Fitting a minibinder to an L,D-TPase catalytic domain-containing protein

A binder at this site has to satisfy two kinds of chemistry at once. The target, an L,D-TPase catalytic domain-containing protein from Pseudomonadota, presents strands bearing tryptophan, tyrosine and leucine, bordered by loops rich in charged and polar side chains. Covering nonpolar surface is generally favorable, but any polar group buried along with it needs a partner to replace the water it loses.

Target sequence: MHVSVDEQSLTLYDQRGLPQKRYTVSTAKNGVGERVNSYQTPRGWHRVCERIGDDVAADTIIYRRKVTPWKYTPQLAAENPDKDWILTRILWLCGMEPGKNQGGEVDSYDRAIYIHGAGQHVPFGTPTSRGCVRMRNEDVIELYNLTANGIDVLISEEN

The starting design is a 64-residue minibinder with three helices: SDEFLDQIQVGAEQNPRYAGMLVMLLERQARKGKLRSPPARRLLAALKARRQERVAEEDREAAQ

A model of the two together, with the target as the first chain:
């Protein structure tokens, strides 16, 4: 799959290279970057190496990589305007490029860079995250069901 | 950009099955007038050839 930061899009391709699905996303407010504590979305080749949220209902809060019994609500978001809620599904990214997005201070996995569900308050199509690739809950559920562990993910500025 | 082209080249080397997606990505840049250098055009041509080889191989396997 391909994440375009400039387009704020995630496109799923089939084995022949044809686009099958396209989703609007929200990536980092601070733009692109690979370093720990940058709050930037890392570039380059990644892989989905862990997935969390099998059969979980939409809007379920995931906290410290654990599914909780709690649900996101618009009121909860209004009371916590700066919180970056992780909902519904996580696709956890591993960097595939040593020294660029894998290892040391440029490790996307250690930085906890996810593709994940987010609440309706997120202005999808605008980069407002703290580094992760945020999706609408229904979109991340569909993506999760159409993909498997080991799917490769290119993140680029260009579309 | 040179970084984008490097990412395309890395992907082409990592897995030949990406040729179709990588062609689509480069063709989008070309439609925007952003794929003008001879090395970038050569990379696109090489990826198109690789995609065609994959399609031909799949067609032969399906005919068995």
């Amino acid at each position: 799959m391909h994440v375009s930061v400039d387009e704020q899009s995630l496109t799923l391709y089939d084995q022949r290279g044809l686009p099958q699905k396209r989703y609007t996303v929200s990536t980092a407010k601070n733009g692109v970057g690979e370093r720990v504590n940058s709050y930037q979305t890392p570039r380059g080749w990644h892989r989905v190496c862990e997935r969390i949220g099998d059969d979980v209902a939409a809007d379920t809060i995931i906290y410290r990589r654990k599914v909780t019994p709690w649900k996101y609500t618009p009121q909860l978001a209004a009371e916590n305007p700066d919180k970056d809620w992780i909902l519904t599904r996580i696709l956890w990214l591993c960097g595939m490029e040593p020294g660029k997005n894998q290892g040391g201070e440029v490790d996307s996995y250690d930085r906890a860079i996810y593709i994940h569900g987010a609440g309706q308050h997120v202005p999808f199509g605008t980069p407002t995250s703290r580094g992760c690739v945020r999706m609408r809950n229904e979109d991340v559920i569909e993506l999760y069901n159409l993909t498997a562990n080991g799917i490769d993910v290119l993140i680029s500025e260009e579309n | 950009s040179d970084e984008f082209l490097d990412q395309i080249q890395v992907g082409a080397e990592q897995n030949p099955r990406y040729a179709g997606m990588l062609v689509m990505l480069l063709e989008r840049q070309a439609r925007k007038g952003k794929l003008r250098s001879p090395p970038a055009r050569r990379l696109l041509a090489a990826l198109k050839a690789r995609r065609q080889e994959r399609v031909a191989e799949e067609d032969r396997e399906a005919a068995q």

All structures and binding effects described here come from computational prediction, and none has been measured. Each candidate is made from the best design so far, called the reference, and is compared with it.

1. Relative to the reference, at this point the starting design, methionine 21 to leucine is predicted to make a poorer binder. Binder Met21, in helix 2, rests against Tyr13 and Trp45 on the target's strands. The candidate has no reliable pose, so its contacts are unknown, but branched leucine may fit this space less well than a long, flexible methionine. Met21 stays.

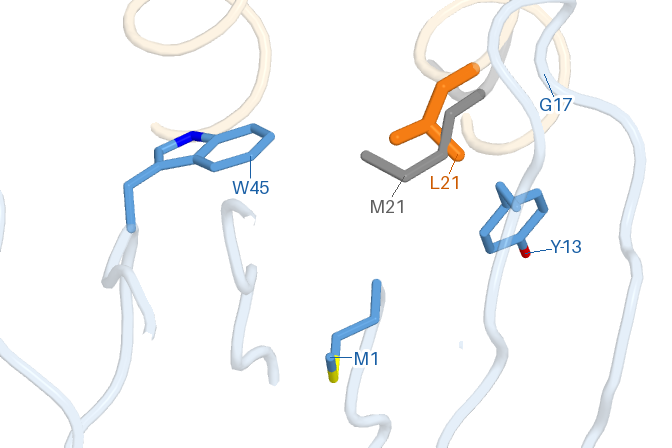
Methionine 21 to leucine near target Tyr13 and Trp45, with the old side chain in gray, the new one in orange and target residues in blue. Only one of the repeated predictions is pictured each time, with dashes for its possible hydrogen bonds; the text follows the consensus of the predictions, so the two can differ.

2. Glutamine 29 to threonine is a probable impairment in the model. From helix 2, binder Gln29 lies against target Glu158 and hydrogen-bonds to target Asn159. Threonine is also polar but has less reach and suits a helix less well. Either could matter, although the candidate cannot be placed with enough certainty to tell. The mutation is dropped.

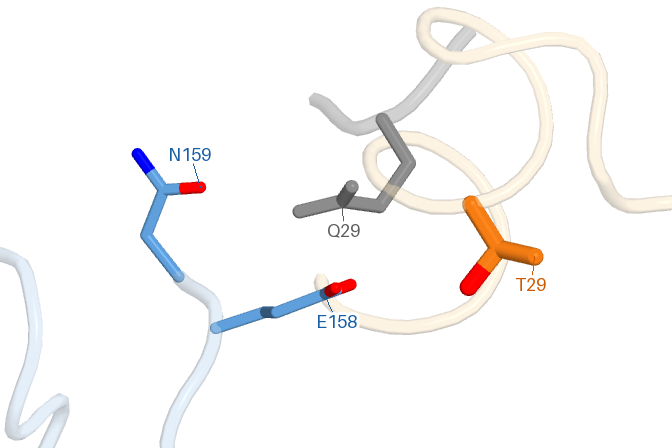
Glutamine 29 to threonine, beside target Glu158 and Asn159.

3. Together, tyrosine 18 to tryptophan and aspartate 59 to tyrosine are predicted to leave binding about unchanged. Binder Tyr18, in the loop after helix 1, contacts target Trp45 and Asp152 and hydrogen-bonds to the latter. Binder Asp59, in helix 3, only grazes target Arg16. The new geometry is uncertain, and a tie could mean two neutral mutations or two that cancel. Neither is kept.

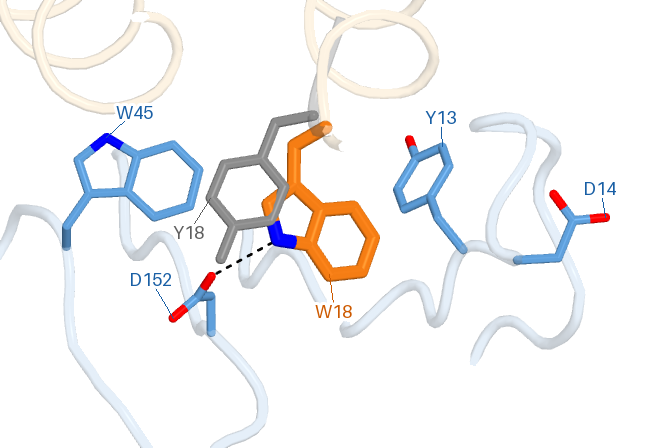
Tyrosine 18 to tryptophan, with target Tyr13, Asp14, Trp45 and Asp152.

4. Carrying valine 55 to serine, the binder is expected to bind worse than the reference. Binder Val55, in helix 3, makes only marginal contact with target Arg16, and no dependable pose emerges for serine. The contacts therefore do not explain the loss. Valine remains.

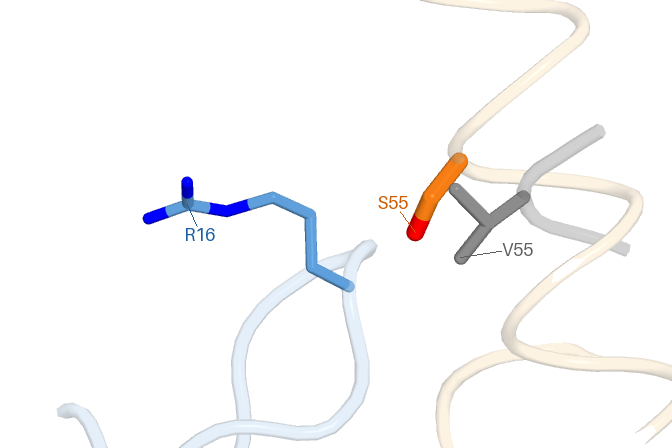
Valine 55 to serine, next to target Arg16.

5. The methionine 21 to glutamine candidate is modelled as a worse binder than the reference. Glutamine roughly matches methionine in length, but would bring a polar amide to where helix 2 meets target Tyr13 and Trp45. Its actual placement is unresolved. Taken with the leucine result, this suggests that both shape and nonpolar character matter here, and binder Met21 is retained.

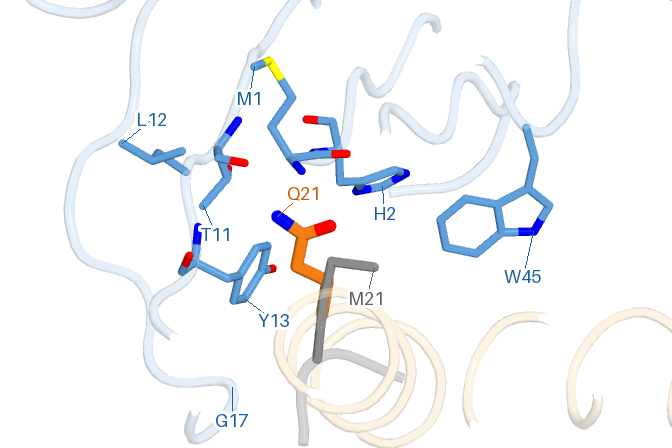
Methionine 21 to glutamine, laid onto the reference pose among target residues including Met1, His2, Tyr13 and Trp45.

6. Relative to the reference, glutamine 7 to isoleucine gives a binder predicted to be about equivalent. Binder Gln7, in helix 1, sits against target Gly44 and Leu154 and has a backbone hydrogen bond with target Trp45. Isoleucine preserves all of this and also touches target Lys100. A bond made through the backbone can survive a change of side chain, which may explain the tolerance. With no clear gain, Gln7 stays.

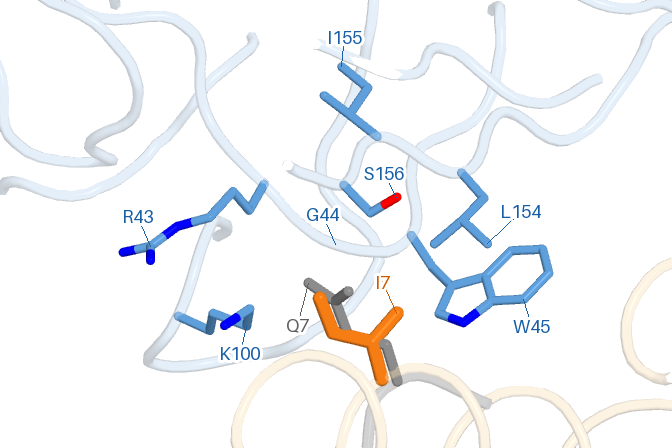
Glutamine 7 to isoleucine, among target residues including Gly44, Trp45, Lys100 and Leu154.

7. Glutamate 58 to histidine is computed to be a probable impairment. Binder Glu58, in helix 3, forms a salt bridge with Arg16 in a target loop. Histidine is mostly uncharged and may give up that pairing without supplying anything in its place, though there is no trustworthy pose to confirm this. The reference is unchanged.

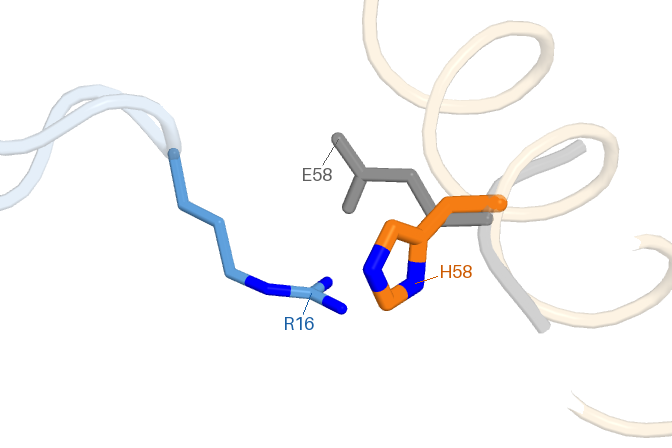
Glutamate 58 to histidine, overlaid on the reference pose beside target Arg16.

8. The combination of phenylalanine 4 to tyrosine and arginine 17 to methionine is predicted to weaken binding. Binder Phe4, in helix 1, lies across target Ser156 and Glu158, while Arg17, in the binder's loop, just brushes target Gln15. One mutation adds a hydroxyl that must be accommodated, and the other removes a positive charge. The complex is poorly defined and neither mutation is tested alone, so the cause stays open. Both are dropped.

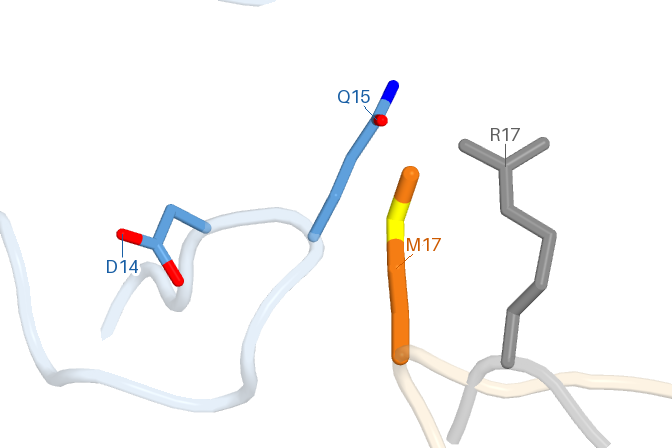
Arginine 17 to methionine, laid onto the reference pose near target Asp14 and Gln15.

9. Carrying glutamate 58 to leucine, the binder is predicted to bind far better than the reference. The salt bridge from helix 3 to target Arg16 gives way to packing against target Gln15 and Arg16, and binder Met21 gains contact with target Met1. Glutamine and arginine both have hydrocarbon stems beneath their polar tips. Covering those stems is plausibly worth more than a charge pair that competes with water. This candidate becomes the reference.

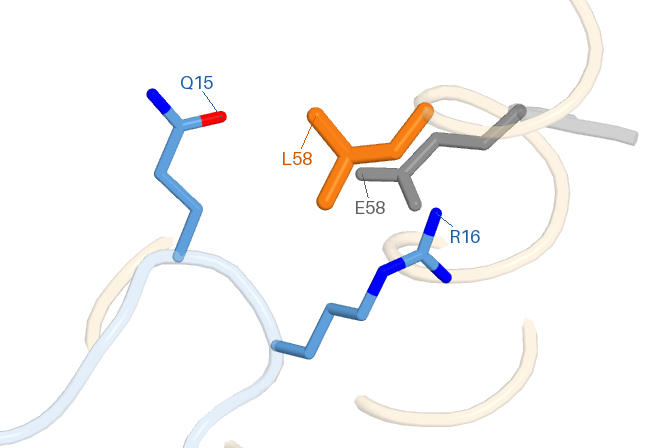
Glutamate 58 to leucine, with target Gln15 and Arg16.

10. The candidate with phenylalanine 4 to valine and lysine 32 to arginine is modelled as a far worse binder than the reference. In the reference, binder Phe4 spans target Ser156, Glu158 and Asn159, whereas binder Lys32, in helix 2, scarcely reaches Asn159. Losing the broad ring is a reasonable suspect, but the mutations come together and yield no reliable pose, so neither can be singled out. Neither is carried forward.

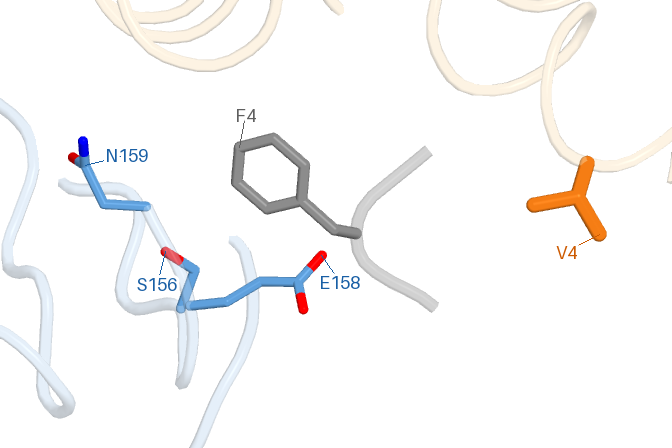
Phenylalanine 4 to valine, superimposed on the reference pose with target Ser156, Glu158 and Asn159.

11. Relative to the reference, leucine 58 to valine is expected to make a poorer binder. Both side chains contact target Gln15 and Arg16, so the partners alone do not account for the difference. Valine is shorter and branches closer to the backbone, and may cover them less fully or sit less comfortably in helix 3. Binder Leu58 stays.

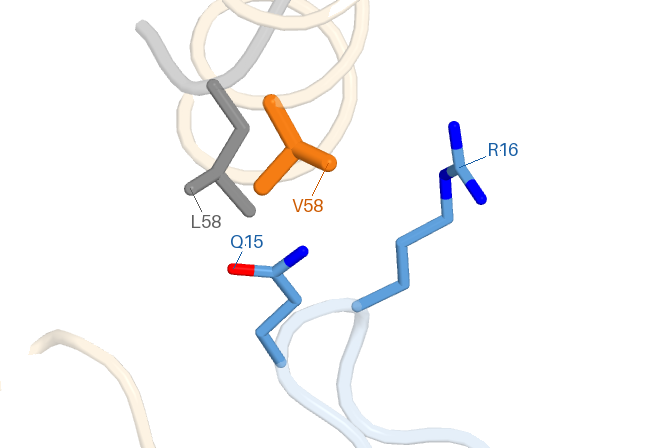
Leucine 58 to valine, beside target Gln15 and Arg16.

12. Asparagine 15 to phenylalanine with tyrosine 18 to histidine is a probable improvement in predicted binding. Both lie in the binder loop after helix 1. Asn15 has no consistent partner, whereas Phe15 settles against target Trp45 and Met96, natural neighbors for a nonpolar ring. Binder His18 keeps tyrosine's contacts with target Trp45 and Asp152, including the hydrogen bond. Elsewhere, binder Arg17 gains a salt bridge to target Asp152, and binder Met21 reaches target Leu154. The new packing may contribute, but the credit belongs to the pair, and both enter the reference.

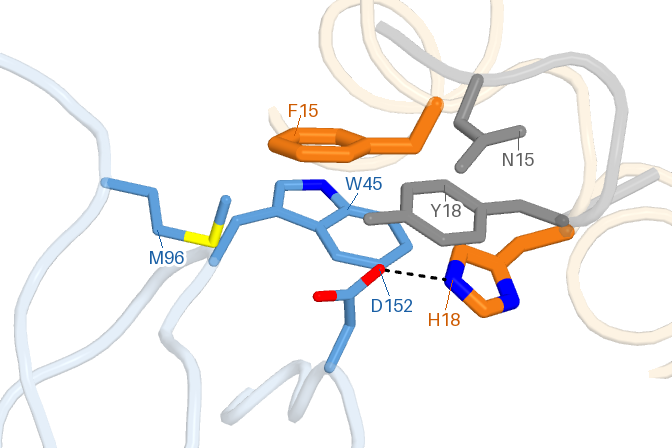
Asparagine 15 to phenylalanine and tyrosine 18 to histidine, with target Trp45, Met96 and Asp152.

13. Arginine 51 to glutamate with leucine 58 to tyrosine is predicted to weaken binding greatly. Both are in helix 3, where binder residue 51 only skims target Arg16 with either charge. Binder Tyr58 makes mere glancing contact with target Gln15 and Arg16, against which leucine fits closely, and binder Met21 loses target Met1. New contacts from binder Phe15 to target Asp152 and from binder Arg54 to the backbone of target Gln15 do not compensate. Tyrosine may be too bulky here, although the charge reversal could also matter. The reference stands.

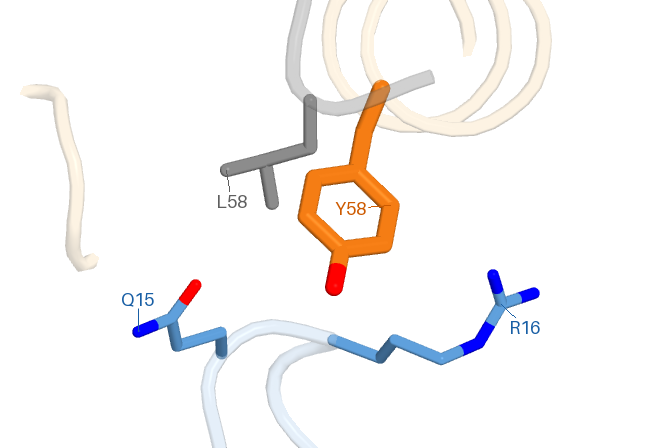
Leucine 58 to tyrosine, near target Gln15 and Arg16.

14. Carrying phenylalanine 4 to histidine, the binder is expected to bind much like the reference. The smaller ring in helix 1 keeps target Glu158 but leaves Ser156 and Asn159. Binder Lys32 gains a hydrogen bond to the backbone of target Asn159, and binder Lys34 a salt bridge to target Glu158. Meanwhile, binder Met21 loses target Met1, and binder Arg28 its salt bridge to target Glu7. The gains and losses appear to balance, and Phe4 is kept.

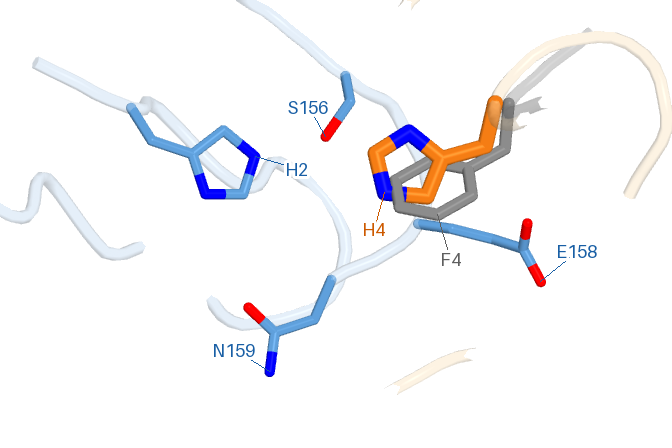
Phenylalanine 4 to histidine, with target His2, Ser156, Glu158 and Asn159.

15. The methionine 24 to tryptophan candidate is computed to be about as good a binder as the reference. Either side chain reaches from helix 2 to target Tyr13 and Pro19. With tryptophan, binder Met21 parts from target Met1, and binder Arg28 no longer lies against target Asn159. There seems to be room for a larger nonpolar group but no net reward for it, so Met24 stays.

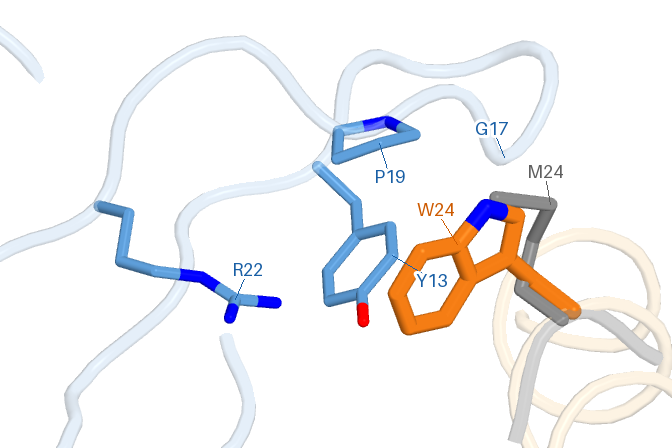
Methionine 24 to tryptophan, with target Tyr13, Gly17, Pro19 and Arg22.

16. Relative to the reference, phenylalanine 15 to isoleucine with leucine 58 to valine is predicted to make a far poorer binder. In the binder's loop, Ile15 still meets target Trp45 and Met96, and in helix 3 Val58 still meets target Gln15 and Arg16. Binder Gln7 loses contact with target Ser156. Valine alone is unfavorable in candidate 11 and probably contributes again, while isoleucine's share is not isolated. Smaller side chains may keep the same neighbors yet cover them less well. Both mutations are dropped.

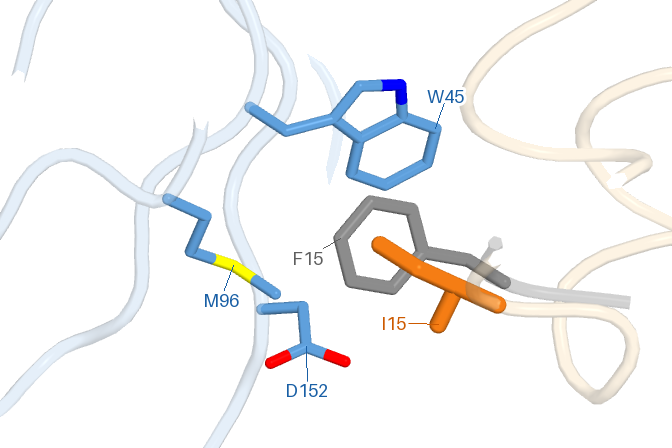
Phenylalanine 15 to isoleucine, near target Trp45, Met96 and Asp152.

17. Glycine 20 to histidine is a probable impairment in the model. Binder Gly20, in helix 2, lies at the edge of contact with target Arg16 and Gly17, and histidine presses on Gly17. Binder Glu3, Gln7 and Phe15 gain packing with target Arg43, Gly44 and Asp152, respectively. However, binder Phe4 loses target Asn159, and binder Met21 loses target Met1 and Leu154. The added bulk may shift the binder away from a better fit. Glycine remains.

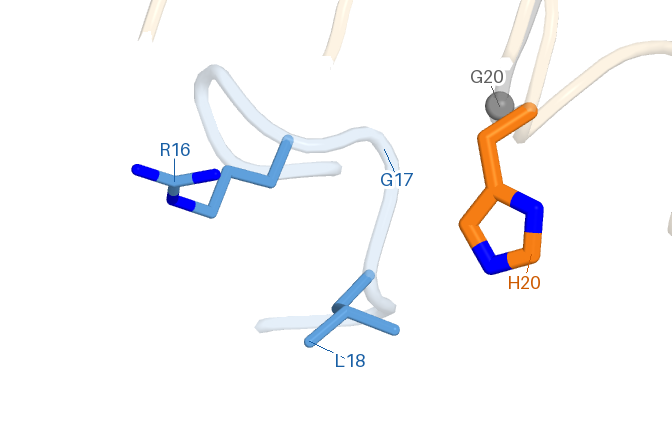
Glycine 20 to histidine, beside target Arg16, Gly17 and Leu18.

18. Histidine 18 to asparagine is predicted to strengthen binding. This binder loop position keeps its contacts with target Trp45 and Asp152 and its hydrogen bond to Asp152. Farther away, binder Glu3 trades a salt bridge with target Lys100 for packing and a salt bridge with target Arg43, while approaching the like charge of target Glu157. Binder Met21 loses target Leu154. A compact amide may present its hydrogen-bond donor more comfortably than a ring, though the contacts do not settle the reason. Asn18 joins the reference.

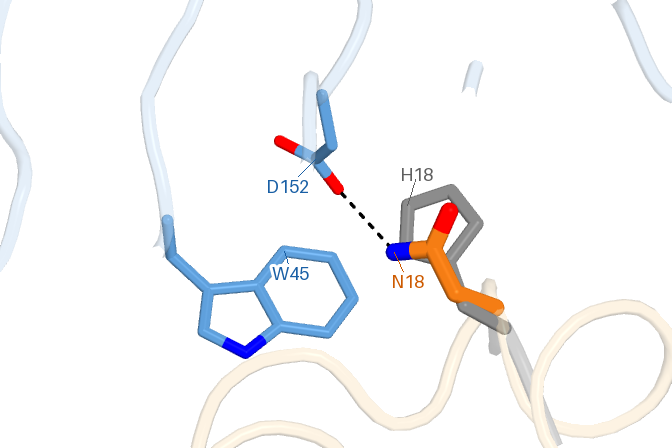
Histidine 18 to asparagine, with target Trp45 and Asp152.

19. Carrying glycine 11 to tyrosine, the binder is expected to bind far worse than the reference. Binder Gly11, in helix 1, makes only faint contact with target Trp45. Tyrosine lies against that ring, but binder Glu3 loses its packing with target Arg43, and binder Phe4 loses target Glu158 and Asn159. The large side chain plausibly acts as a wedge, lifting the start of helix 1 off the target. The mutation is not kept.

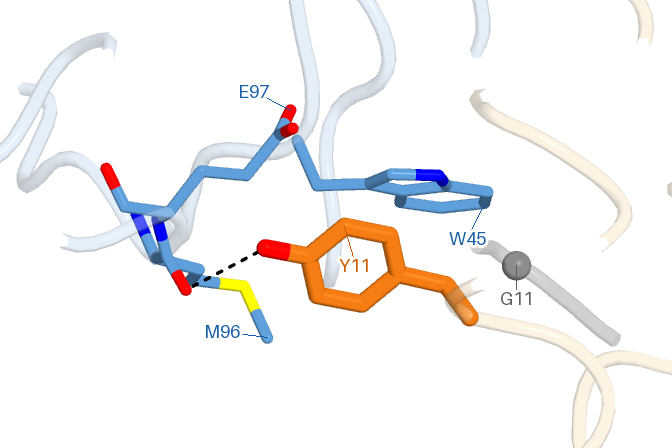
Glycine 11 to tyrosine, near target Trp45, Met96 and Glu97.

The best design overall is candidate 18. It differs from the start by asparagine 15 to phenylalanine, tyrosine 18 to asparagine (by way of histidine) and glutamate 58 to leucine. It is predicted to bind far better than the starting design, and its interface is modelled with confidence.

Final sequence: SDEFLDQIQVGAEQFPRNAGMLVMLLERQARKGKLRSPPARRLLAALKARRQERVAELDREAAQ

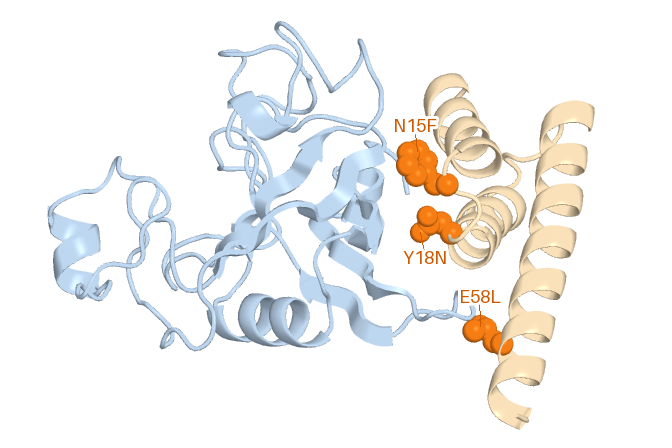
The whole final complex, with the target in pale blue, the binder in pale orange and the side chains that differ from the start as orange spheres.

The predictions favor a binder that surrounds target Trp45, here with Val10, Phe15, Asn18, Met21 and Leu22. Methionine is preferred to leucine or glutamine at binder position 21, where it also meets target Met1, His2 and Tyr13. The favored binder loop combines an aromatic ring at position 15, against target Trp45 and Met96, with a small hydrogen-bond donor at position 18 for target Asp152, which also pairs with binder Arg17. On helix 3, position 58 is best served by leucine lying along target Gln15 and Arg16, in preference to glutamate, histidine or the shorter valine.

Around this center the predictions allow more freedom. Binder position 4 accepts phenylalanine or histidine beside target Glu158, position 7 glutamine or isoleucine beside target Leu154, and position 24 methionine or tryptophan over target Tyr13 and Pro19. They disfavor threonine in place of binder Gln29 and serine in place of binder Val55. They also disfavor bulky rings in place of binder Gly11 and Gly20, where a new local contact comes with lost packing elsewhere in the interface.